Designing a small binder for an Asp23 family protein

The edge of a β-strand offers a partner backbone hydrogen bonds, but water can make those too, so a binder must also suit the side chains around it. On this Asp23 family protein from Anoxybacillus, the strand lies beside a helix and a serine-rich loop, mixing greasy, polar and charged surfaces.

The target sequence: MKGAIRLRRPNAAYSTLMTVAMMCLHERQEIVIDETTVDILLNEGFACTIIITAVMRTSSSIISMCEEMQERIAREIETMTPFKVKHVHIFVKRLIDHQEKNA

The starting design, an 81-residue minibinder: MDVLLIVSLDREPNKRRIELRLPPDMSEEEIRILRRLVDEIRRRVRDGRVRYEIIIEWSNGKGSKEVRELEEALKELLKRQ

Folding the sequences together gives this model.
Amino acid sequence: MKGAIRLRRPNAAYSTLMTVAMMCLHERQEIVIDETTVDILLNEGFACTIIITAVMRTSSSIISMCEEMQERIAREIETMTPFKVKHVHIFVKRLIDHQEKNA
Amino acid sequence: MDVLLIVSLDREPNKRRIELRLPPDMSEEEIRILRRLVDEIRRRVRDGRVRYEIIIEWSNGKGSKEVRELEEALKELLKRQ
Repeated sequence: MKGAIRLRRPNAAYSTLMTVAMMCLHERQEIVIDETTVDILLNEGFACTIIITAVMRTSSSIISMCEEMQERIAREIETMTPFKVKHVHIFVKRLIDHQEKNA
Repeated sequence: MDVLLIVSLDREPNKRRIELRLPPDMSEEEIRILRRLVDEIRRRVRDGRVRYEIIIEWSNGKGSKEVRELEEALKELLKRQ
């Protein structure tokens, strides 16, 4: 068995963290869930990094939305699992905006 | 549009980073979005509760007048952080 298992084959920890992260993302209507992906990096000592590559609908404060999601995901993971979240990164690959009249 | 914005949270130590990657050609819609992002960043920095590292990258160092004006606004903001 290798000393590190990451993205080669899902394991119970990876699946649990993915489920929690996806639950949090589903709470926000601004997230286009079908076009958003989550990667999870597992480190020794029950540490993890959450990487989100997102398509978002913007109708409000974009940075605030991202930061609220980051904090929410970190809190839920640390509440529901023994993992400690070291990093949460959100890569916004596309923003979908509905054109306003004076856009 | 490729990756436009990176919002990063490091929790130990507690650090926040915002990275804007600006294409050379921006539509009017994209410029509107950028303007809103700049305004939001300005408010957060002036609030002063969180220190941000802000990184702006241009694909070739050129942009429209509007984009350059927004970049200058962000540079001034960084000088006061």

All structures and binding outcomes here are computed predictions, not assay measurements. The binder pairs its first strand with the target's edge strand and lays its first helix alongside. Each step mutates the binder and compares the result with the parent sequence, the best design up to that point.

1. Do Leu5→Tyr, Arg32→Gln, Ile33→Gln and Arg44→Met together gain affinity? Leu5, in the first strand, touches the target's Ile63 and Val92. In the first helix, Arg32 has no lasting partner, Ile33 meets the target's Leu95 and Asp97, and Arg44 its Ile63, Ser64 and Glu67. No, predicted affinity falls. Tyr5 only grazes the target and loses the backbone bond to Val92, while Gln33 keeps just Leu95 and Met44 just Ile63. Disturbed strand pairing may be responsible, but no single mutation can be blamed.

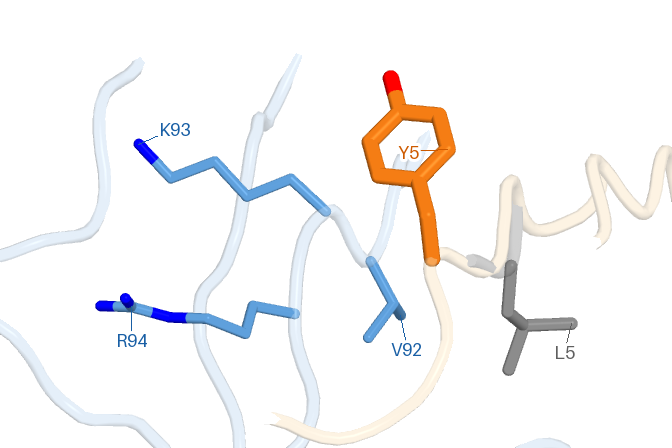
Leu5→Tyr near target Val92, Lys93 and Arg94, with the old binder overlaid on the new pose; old side chains are gray, new ones orange and target residues blue. Here and below, any dashes link polar atoms that lie close in one sampled model; the text goes by what most predictions agree on, which may be fewer bonds.

2. Does Arg11→Lys make a better binder? This loop arginine rests on the target's Ala74, Val85 and Lys86, forms a salt bridge with Glu78 and hydrogen-bonds to the backbone of Val85 and Lys86. No, it is predicted to be far poorer. Lysine merely brushes Lys86. The charge is unchanged, so the site probably needs arginine's reach and its flat, hydrogen-bonding guanidinium group.

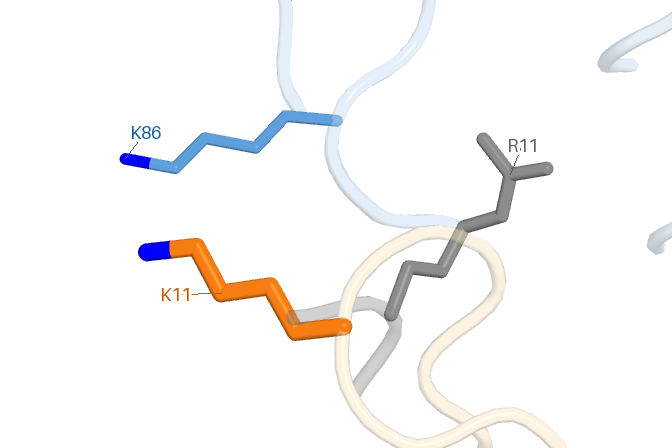
Arg11→Lys beside target Lys86, with the old binder overlaid on the new pose.

3. How does the Val7→Asn variant compare with the parent sequence? Val7, in the first strand, sits against the target's Cys66, and its backbone bonds to Gln70 and Ile90. Modelled binding is weaker. Asn7 touches Gln70 but loses those interactions, and the binder's Val3 replaces Leu5 in pairing with target Val92. A polar side chain with little taste for strands seems to unsettle the alignment.

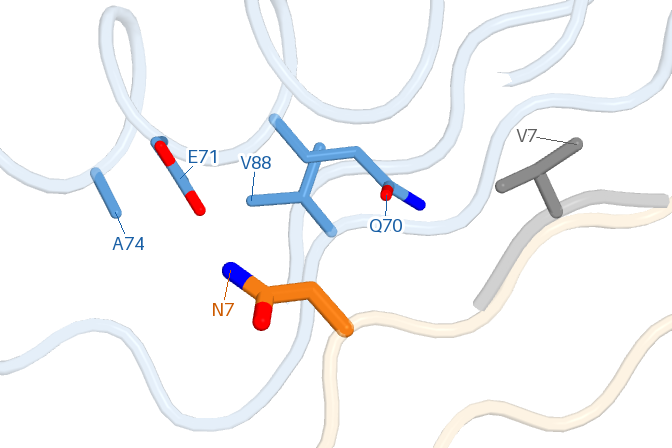
Val7→Asn among target Gln70, Glu71, Ala74 and Val88, with the old binder overlaid on the new pose.

4. Is Ser8→Asn an affinity-raising mutation? Ser8, next along the strand, lies against the target's His89 and hydrogen-bonds to it. No, computed affinity drops sharply. Asn8 still touches His89 but makes no hydrogen bond, and the binder's Asp10 and Arg11 lose some packing. The short hydroxyl probably fits a spacing that the longer amide cannot.

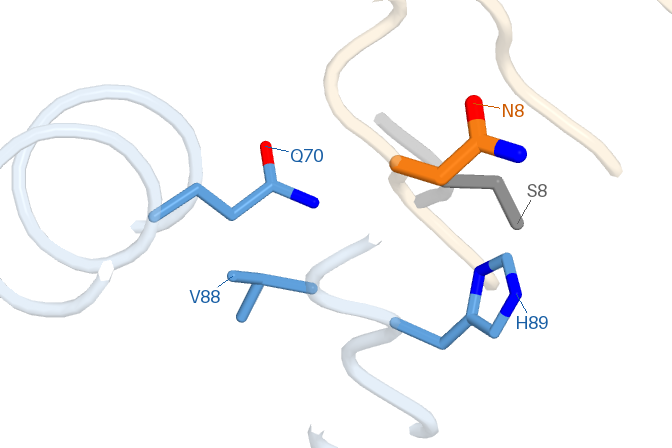
Ser8→Asn with target Gln70, Val88 and His89.

5. Would Val7→Thr give the better binder? It places a hydroxyl on the side chain that meets the target's Cys66. No, the prediction is for a poorer one. Thr7 adds a hydrogen bond to target Gln70, yet loses Cys66 and the backbone pairing with Ile90. Threonine is shaped much like valine, which suggests that this spot prefers a nonpolar group.

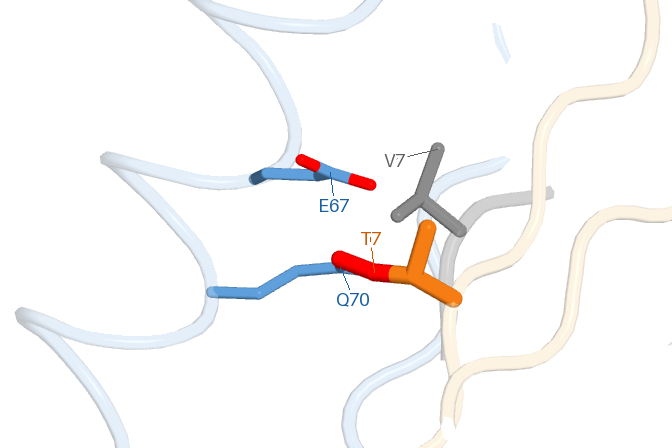
Val7→Thr near target Glu67 and Gln70, with the old binder overlaid on the new pose.

6. How does binding respond to Arg44→Leu? This helix arginine leans on the target's Ile63, hydrogen-bonds to Ser64 and forms a salt bridge with Glu67. The variant is predicted to bind more tightly and becomes the parent sequence. Leu44 keeps only Ile63, but the binder's Ile41 joins it there, Glu40 gains a bond to target Ser64, and Arg43 bonds to the backbone of target Ser60. Compact hydrophobic cover for Ile63 appears to outweigh the salt bridge.

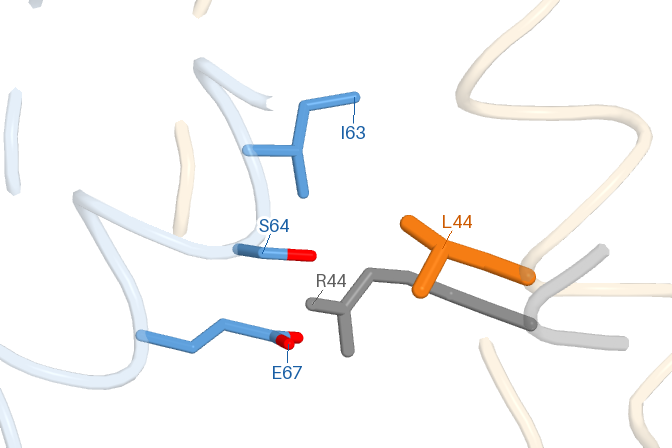
Arg44→Leu with target Ile63, Ser64 and Glu67.

7. Does Ile33→Gly increase affinity? In the current parent sequence, this helix residue contacts the target's Thr58, Leu95 and Asp97. Yes, predicted affinity improves, and the mutation is kept. Glycine hardly touches the target, but the binder's Glu29 now bonds to the backbone of Asp97, Arg36 reaches target Ser59, and Val3 meets target Phe91. Although glycine usually destabilizes helices, removing bulk here may let the surfaces settle together.

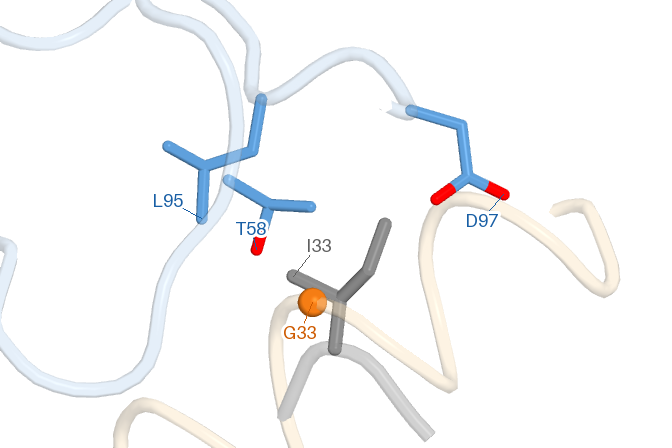
Ile33→Gly with target Thr58, Leu95 and Asp97.

8. Is the Ile6→Val version a better binder? Ile6, in the first strand, lies on the target's Phe91. No, the two are computed to be on par, so the parent sequence stands. Valine touches the same ring. Both side chains are β-branched and suit a strand, and the extra carbon apparently adds little.

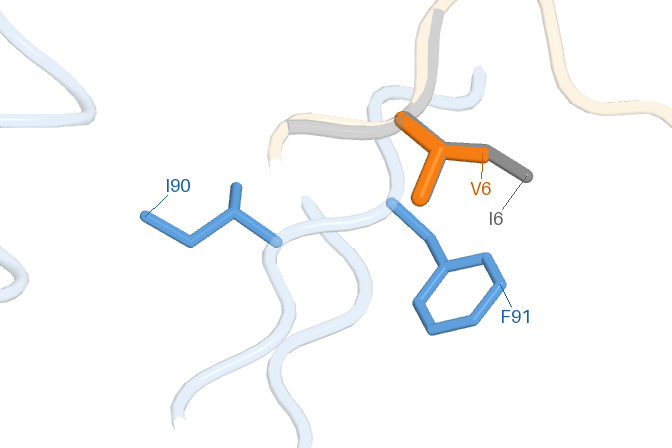
Ile6→Val with target Ile90 and Phe91.

9. What does Leu5→Ile do to binding? Leu5 pairs with the backbone of the target's Val92, and its side chain touches Val92 and Ile63. The variant is expected to bind more weakly. Ile5 holds Val92 but misses Ile63, and the binder's Leu37 loses target Ile62 and Leu95. Branching closer to the backbone probably disturbs this shared hydrophobic cluster.

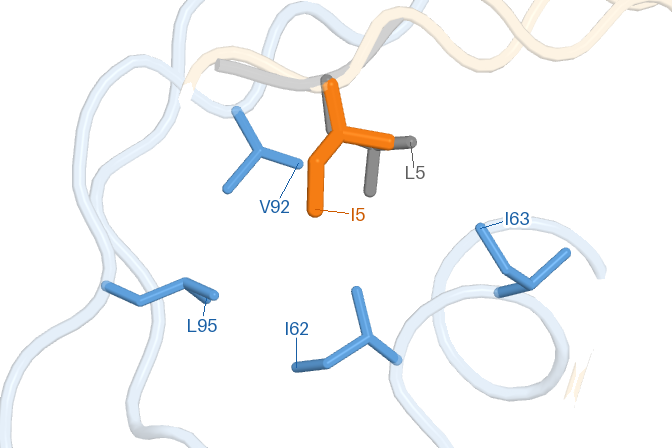
Leu5→Ile among target Ile62, Ile63, Val92 and Leu95.

10. Is Leu37→Arg a gain for affinity? From the first helix, Leu37 nestles against the target's Ile62, Ile63 and Leu95. No, modelled affinity falls steeply. Arginine keeps Ile62 and hydrogen-bonds to Thr58 and the backbone of Ser59, but gives up Ile63 and Leu95. The binder's Leu4 also loses its pairing with target Val92. The new bonds seem a poor return for putting charge into a greasy patch.

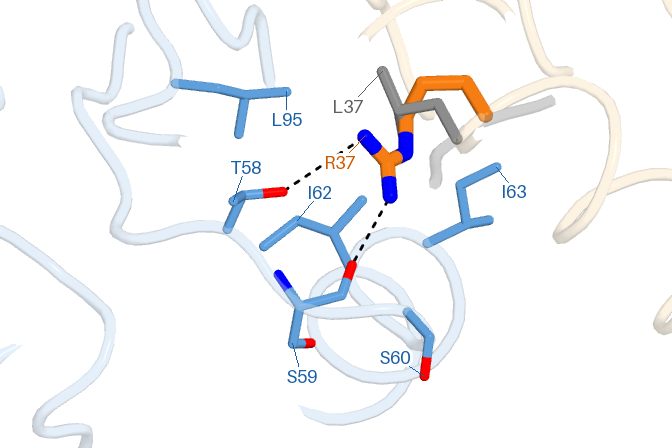
Leu37→Arg with target Thr58, Ser59, Ser60, Ile62, Ile63 and Leu95.

11. Does Glu12→Asp yield a better binder? Glu12, in the loop after the first strand, only skims the target's Lys86. No, it is predicted to be much poorer. Asp12 has no stable partner, and the neighboring Arg11 comes away from target Ala74 and Val85. So faint a contact hardly explains the loss; the shorter side chain may instead alter the loop that positions Arg11.

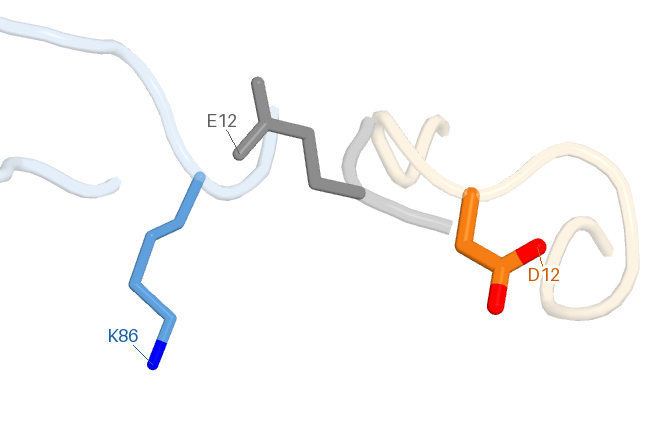
Glu12→Asp near target Lys86.

12. How does Val7→Ile fare against the parent sequence? It adds a carbon to the side chain facing the target's Cys66. Predicted binding is weaker. Ile7 retains valine's interactions and also reaches target Ile63, while the binder's Arg16 loses its salt bridge to target Glu67. Taken with asparagine and threonine, this suggests that the position is selective for size as well as polarity.

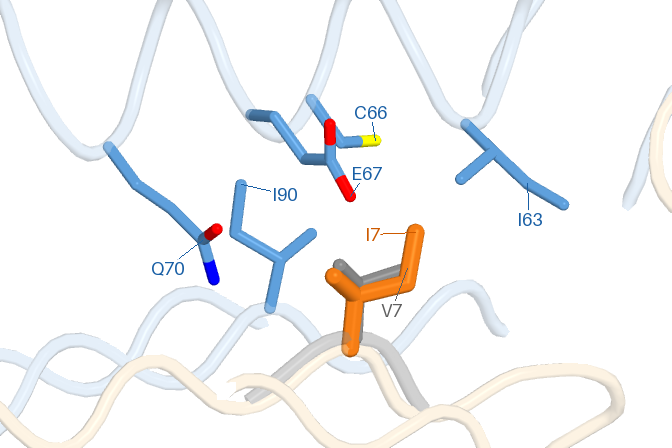
Val7→Ile among target Ile63, Cys66, Glu67, Gln70 and Ile90.

13. Does Arg43→Ile raise affinity? This helix arginine hydrogen-bonds to the backbone of the target's Ser60. No, computed affinity is about the same, and the mutation is not kept. Isoleucine makes no lasting contact. The lost bond is probably worth little, perhaps because water can replace it.

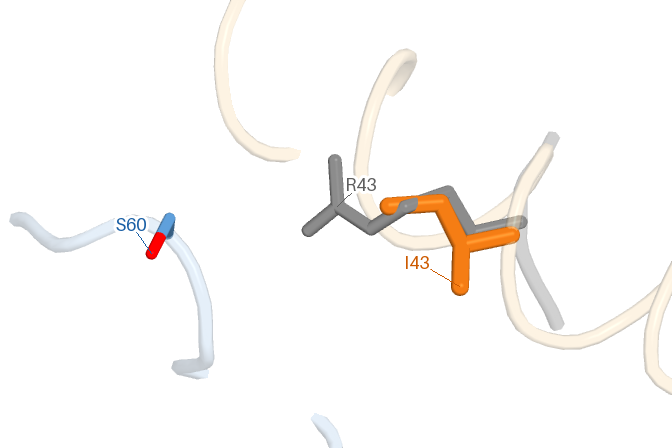
Arg43→Ile near target Ser60.

14. Is the Leu44→Met version the better binder? Leu44 rests on the target's Ile63. No, it is predicted to be poorer. Methionine also touches Ile63, but the binder's Ser8 loses its bond to target His89, and Arg16 trades its Glu67 salt bridge for a hydrogen bond to target Gln70. Hydrophobicity alone seems insufficient, and leucine's compact shape may seat the binder better than flexible methionine or arginine.

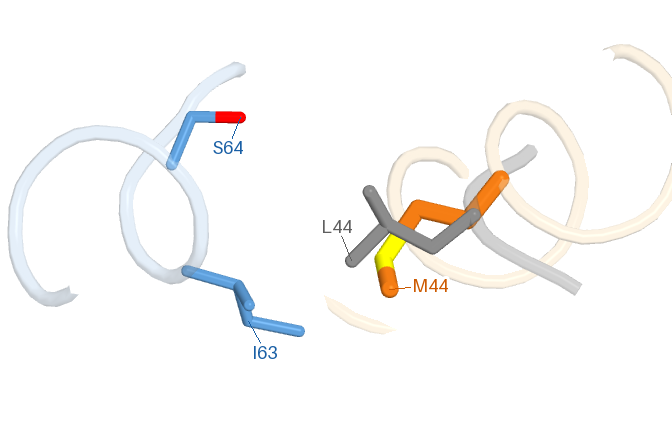
Leu44→Met with target Ile63 and Ser64.

15. What happens to binding with Glu40→Ala? Glu40, in the first helix, sits against the target's Ser61, Ile62 and Ile63, and hydrogen-bonds to Ser64 and to the backbone from Ile62 to Ser64. Modelled binding is far weaker. Alanine touches Ser60 and Ile63 but makes none of those bonds. A helix begins with unpaired backbone NH groups, and the carboxylate very likely caps them on the target.

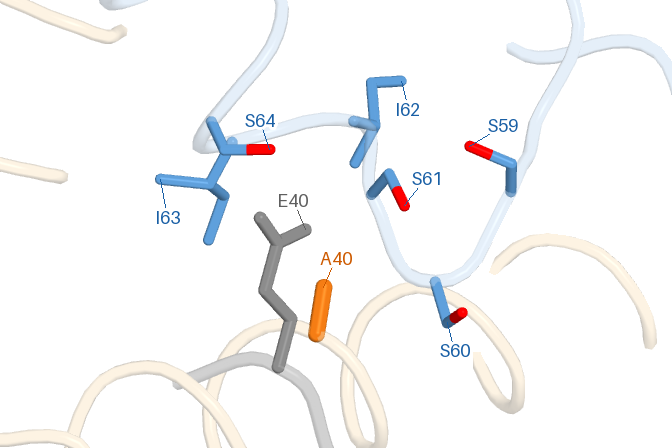
Glu40→Ala beside target Ser59, Ser60, Ser61, Ile62, Ile63 and Ser64.

16. Do Ile6→Val, Arg21→His, Arg36→Val and Ile41→Met together gain affinity? Ile6 touches the target's Phe91, and Arg21, in the second strand, has no regular partner. In the first helix, Arg36 meets target Ser59 and Ile41 meets target Ile63. Yes, predicted affinity improves, and all four are carried forward. Val6 and Met41 keep the same partners, His21 has none, and Val36 settles on target Thr58 and Ser60. The binder's Leu4 adds a backbone bond to target Lys93. A closer fit at the loop and strand may help, but credit cannot be assigned; Ile6→Val alone made little difference.

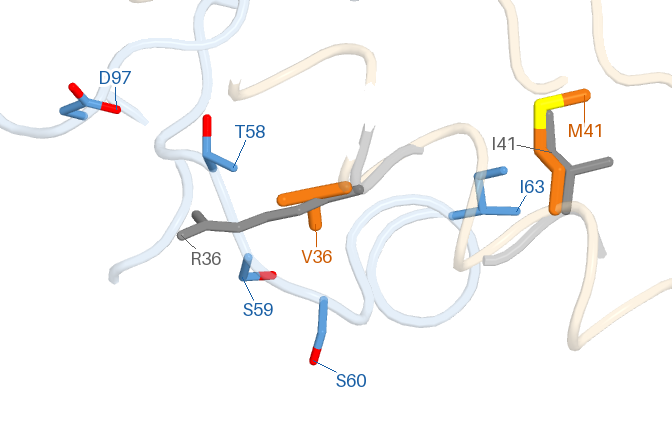
Arg36→Val and Ile41→Met with target Thr58, Ser59, Ser60, Ile63 and Asp97.

17. Does Gly33→Ala make the better binder? This helix glycine makes only glancing contact with the target's Thr58 and Leu95. No, the computed result is poorer. Alanine packs against Leu95, but the binder's Leu4 loses its bond to target Lys93, Glu29 leaves target Ile96, and Val36 leaves target Ser60. As with isoleucine, a side chain here seems to prop the surfaces apart.

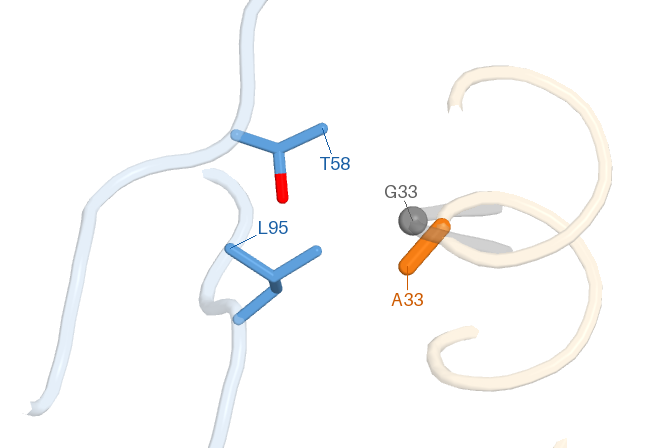
Gly33→Ala with target Thr58 and Leu95.

18. How does the Arg43→Leu variant compare? Arg43 still bonds to the backbone of the target's Ser60. It is predicted to bind about as well as the parent sequence, which stays in place. Leucine finds no steady partner, and nothing else shifts. This agrees with the isoleucine result: the bond appears dispensable.

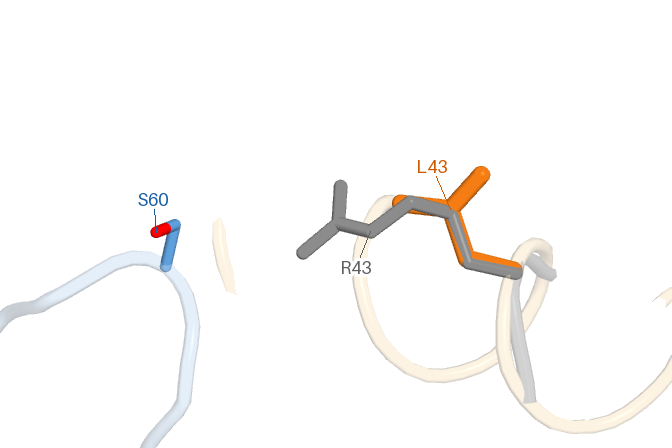
Arg43→Leu near target Ser60.

19. Is Val67→Ile an affinity-raising mutation? The binder's Val67 lies in its second helix, with no persistent target contact. No, predicted affinity is essentially unchanged, and valine stays. Isoleucine does not engage the target either, as one would expect of a conservative change away from the interface.

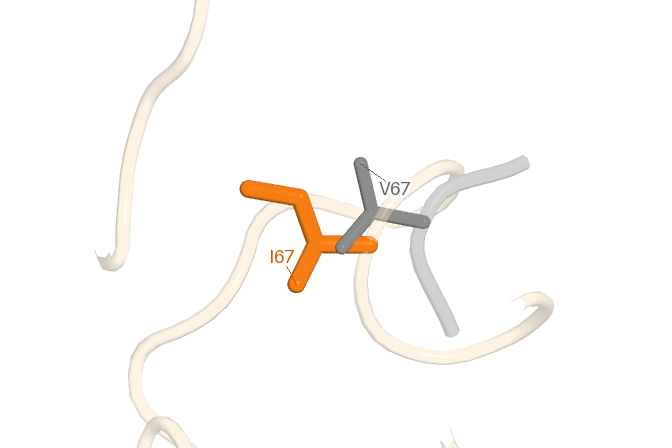
Val67→Ile, with no target residue close enough to draw.

The best design is the one from step 16, carrying Ile6→Val, Arg21→His, Ile33→Gly, Arg36→Val, Ile41→Met and Arg44→Leu. It is predicted to bind far better than the starting design, and its interface is modelled with confidence.

Its sequence: MDVLLVVSLDREPNKRRIELHLPPDMSEEEIRGLRVLVDEMRRLVRDGRVRYEIIIEWSNGKGSKEVRELEEALKELLKRQ

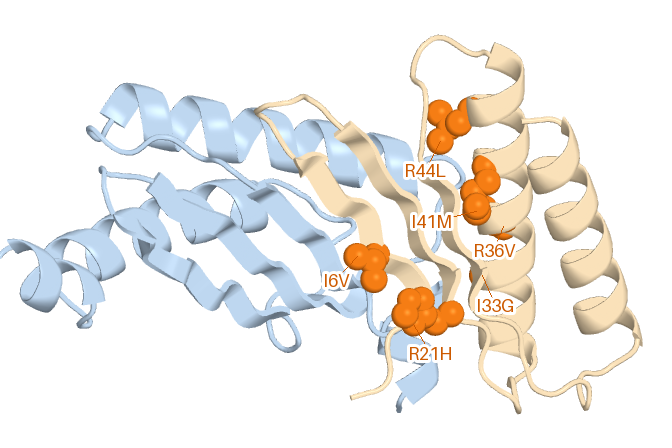
The final complex, with the target pale blue, the binder pale orange and side chains that differ from the start as orange spheres.

What does this target want from a binder? The predictions favor a well-aligned strand running along the target from Val88 to Lys93. On that binder strand, they prefer leucine at position 5, a small nonpolar valine at 7 against target Cys66, and serine at 8 for target His89. Position 6 accepts valine or isoleucine. The following loop does best with arginine at 11, reaching target Glu78 and the Val85 backbone, and glutamate at 12, which forms a salt bridge with target Lys86 in the final model.

On the binder's helix, the predictions favor hydrophobic cover for target Ile63 from Leu37, Met41 and Leu44, a carboxylate at 40 to cap the target's helix, and glycine at 33 to leave room near target Leu95. Positions 43 and 67 tolerate the substitutions tried. The predictions argue against charge at 37, bulk at 33, and polarity or extra size at 7. They also warn against assuming that similar residues are interchangeable, since lysine at 11 and aspartate at 12 each bring a large predicted loss.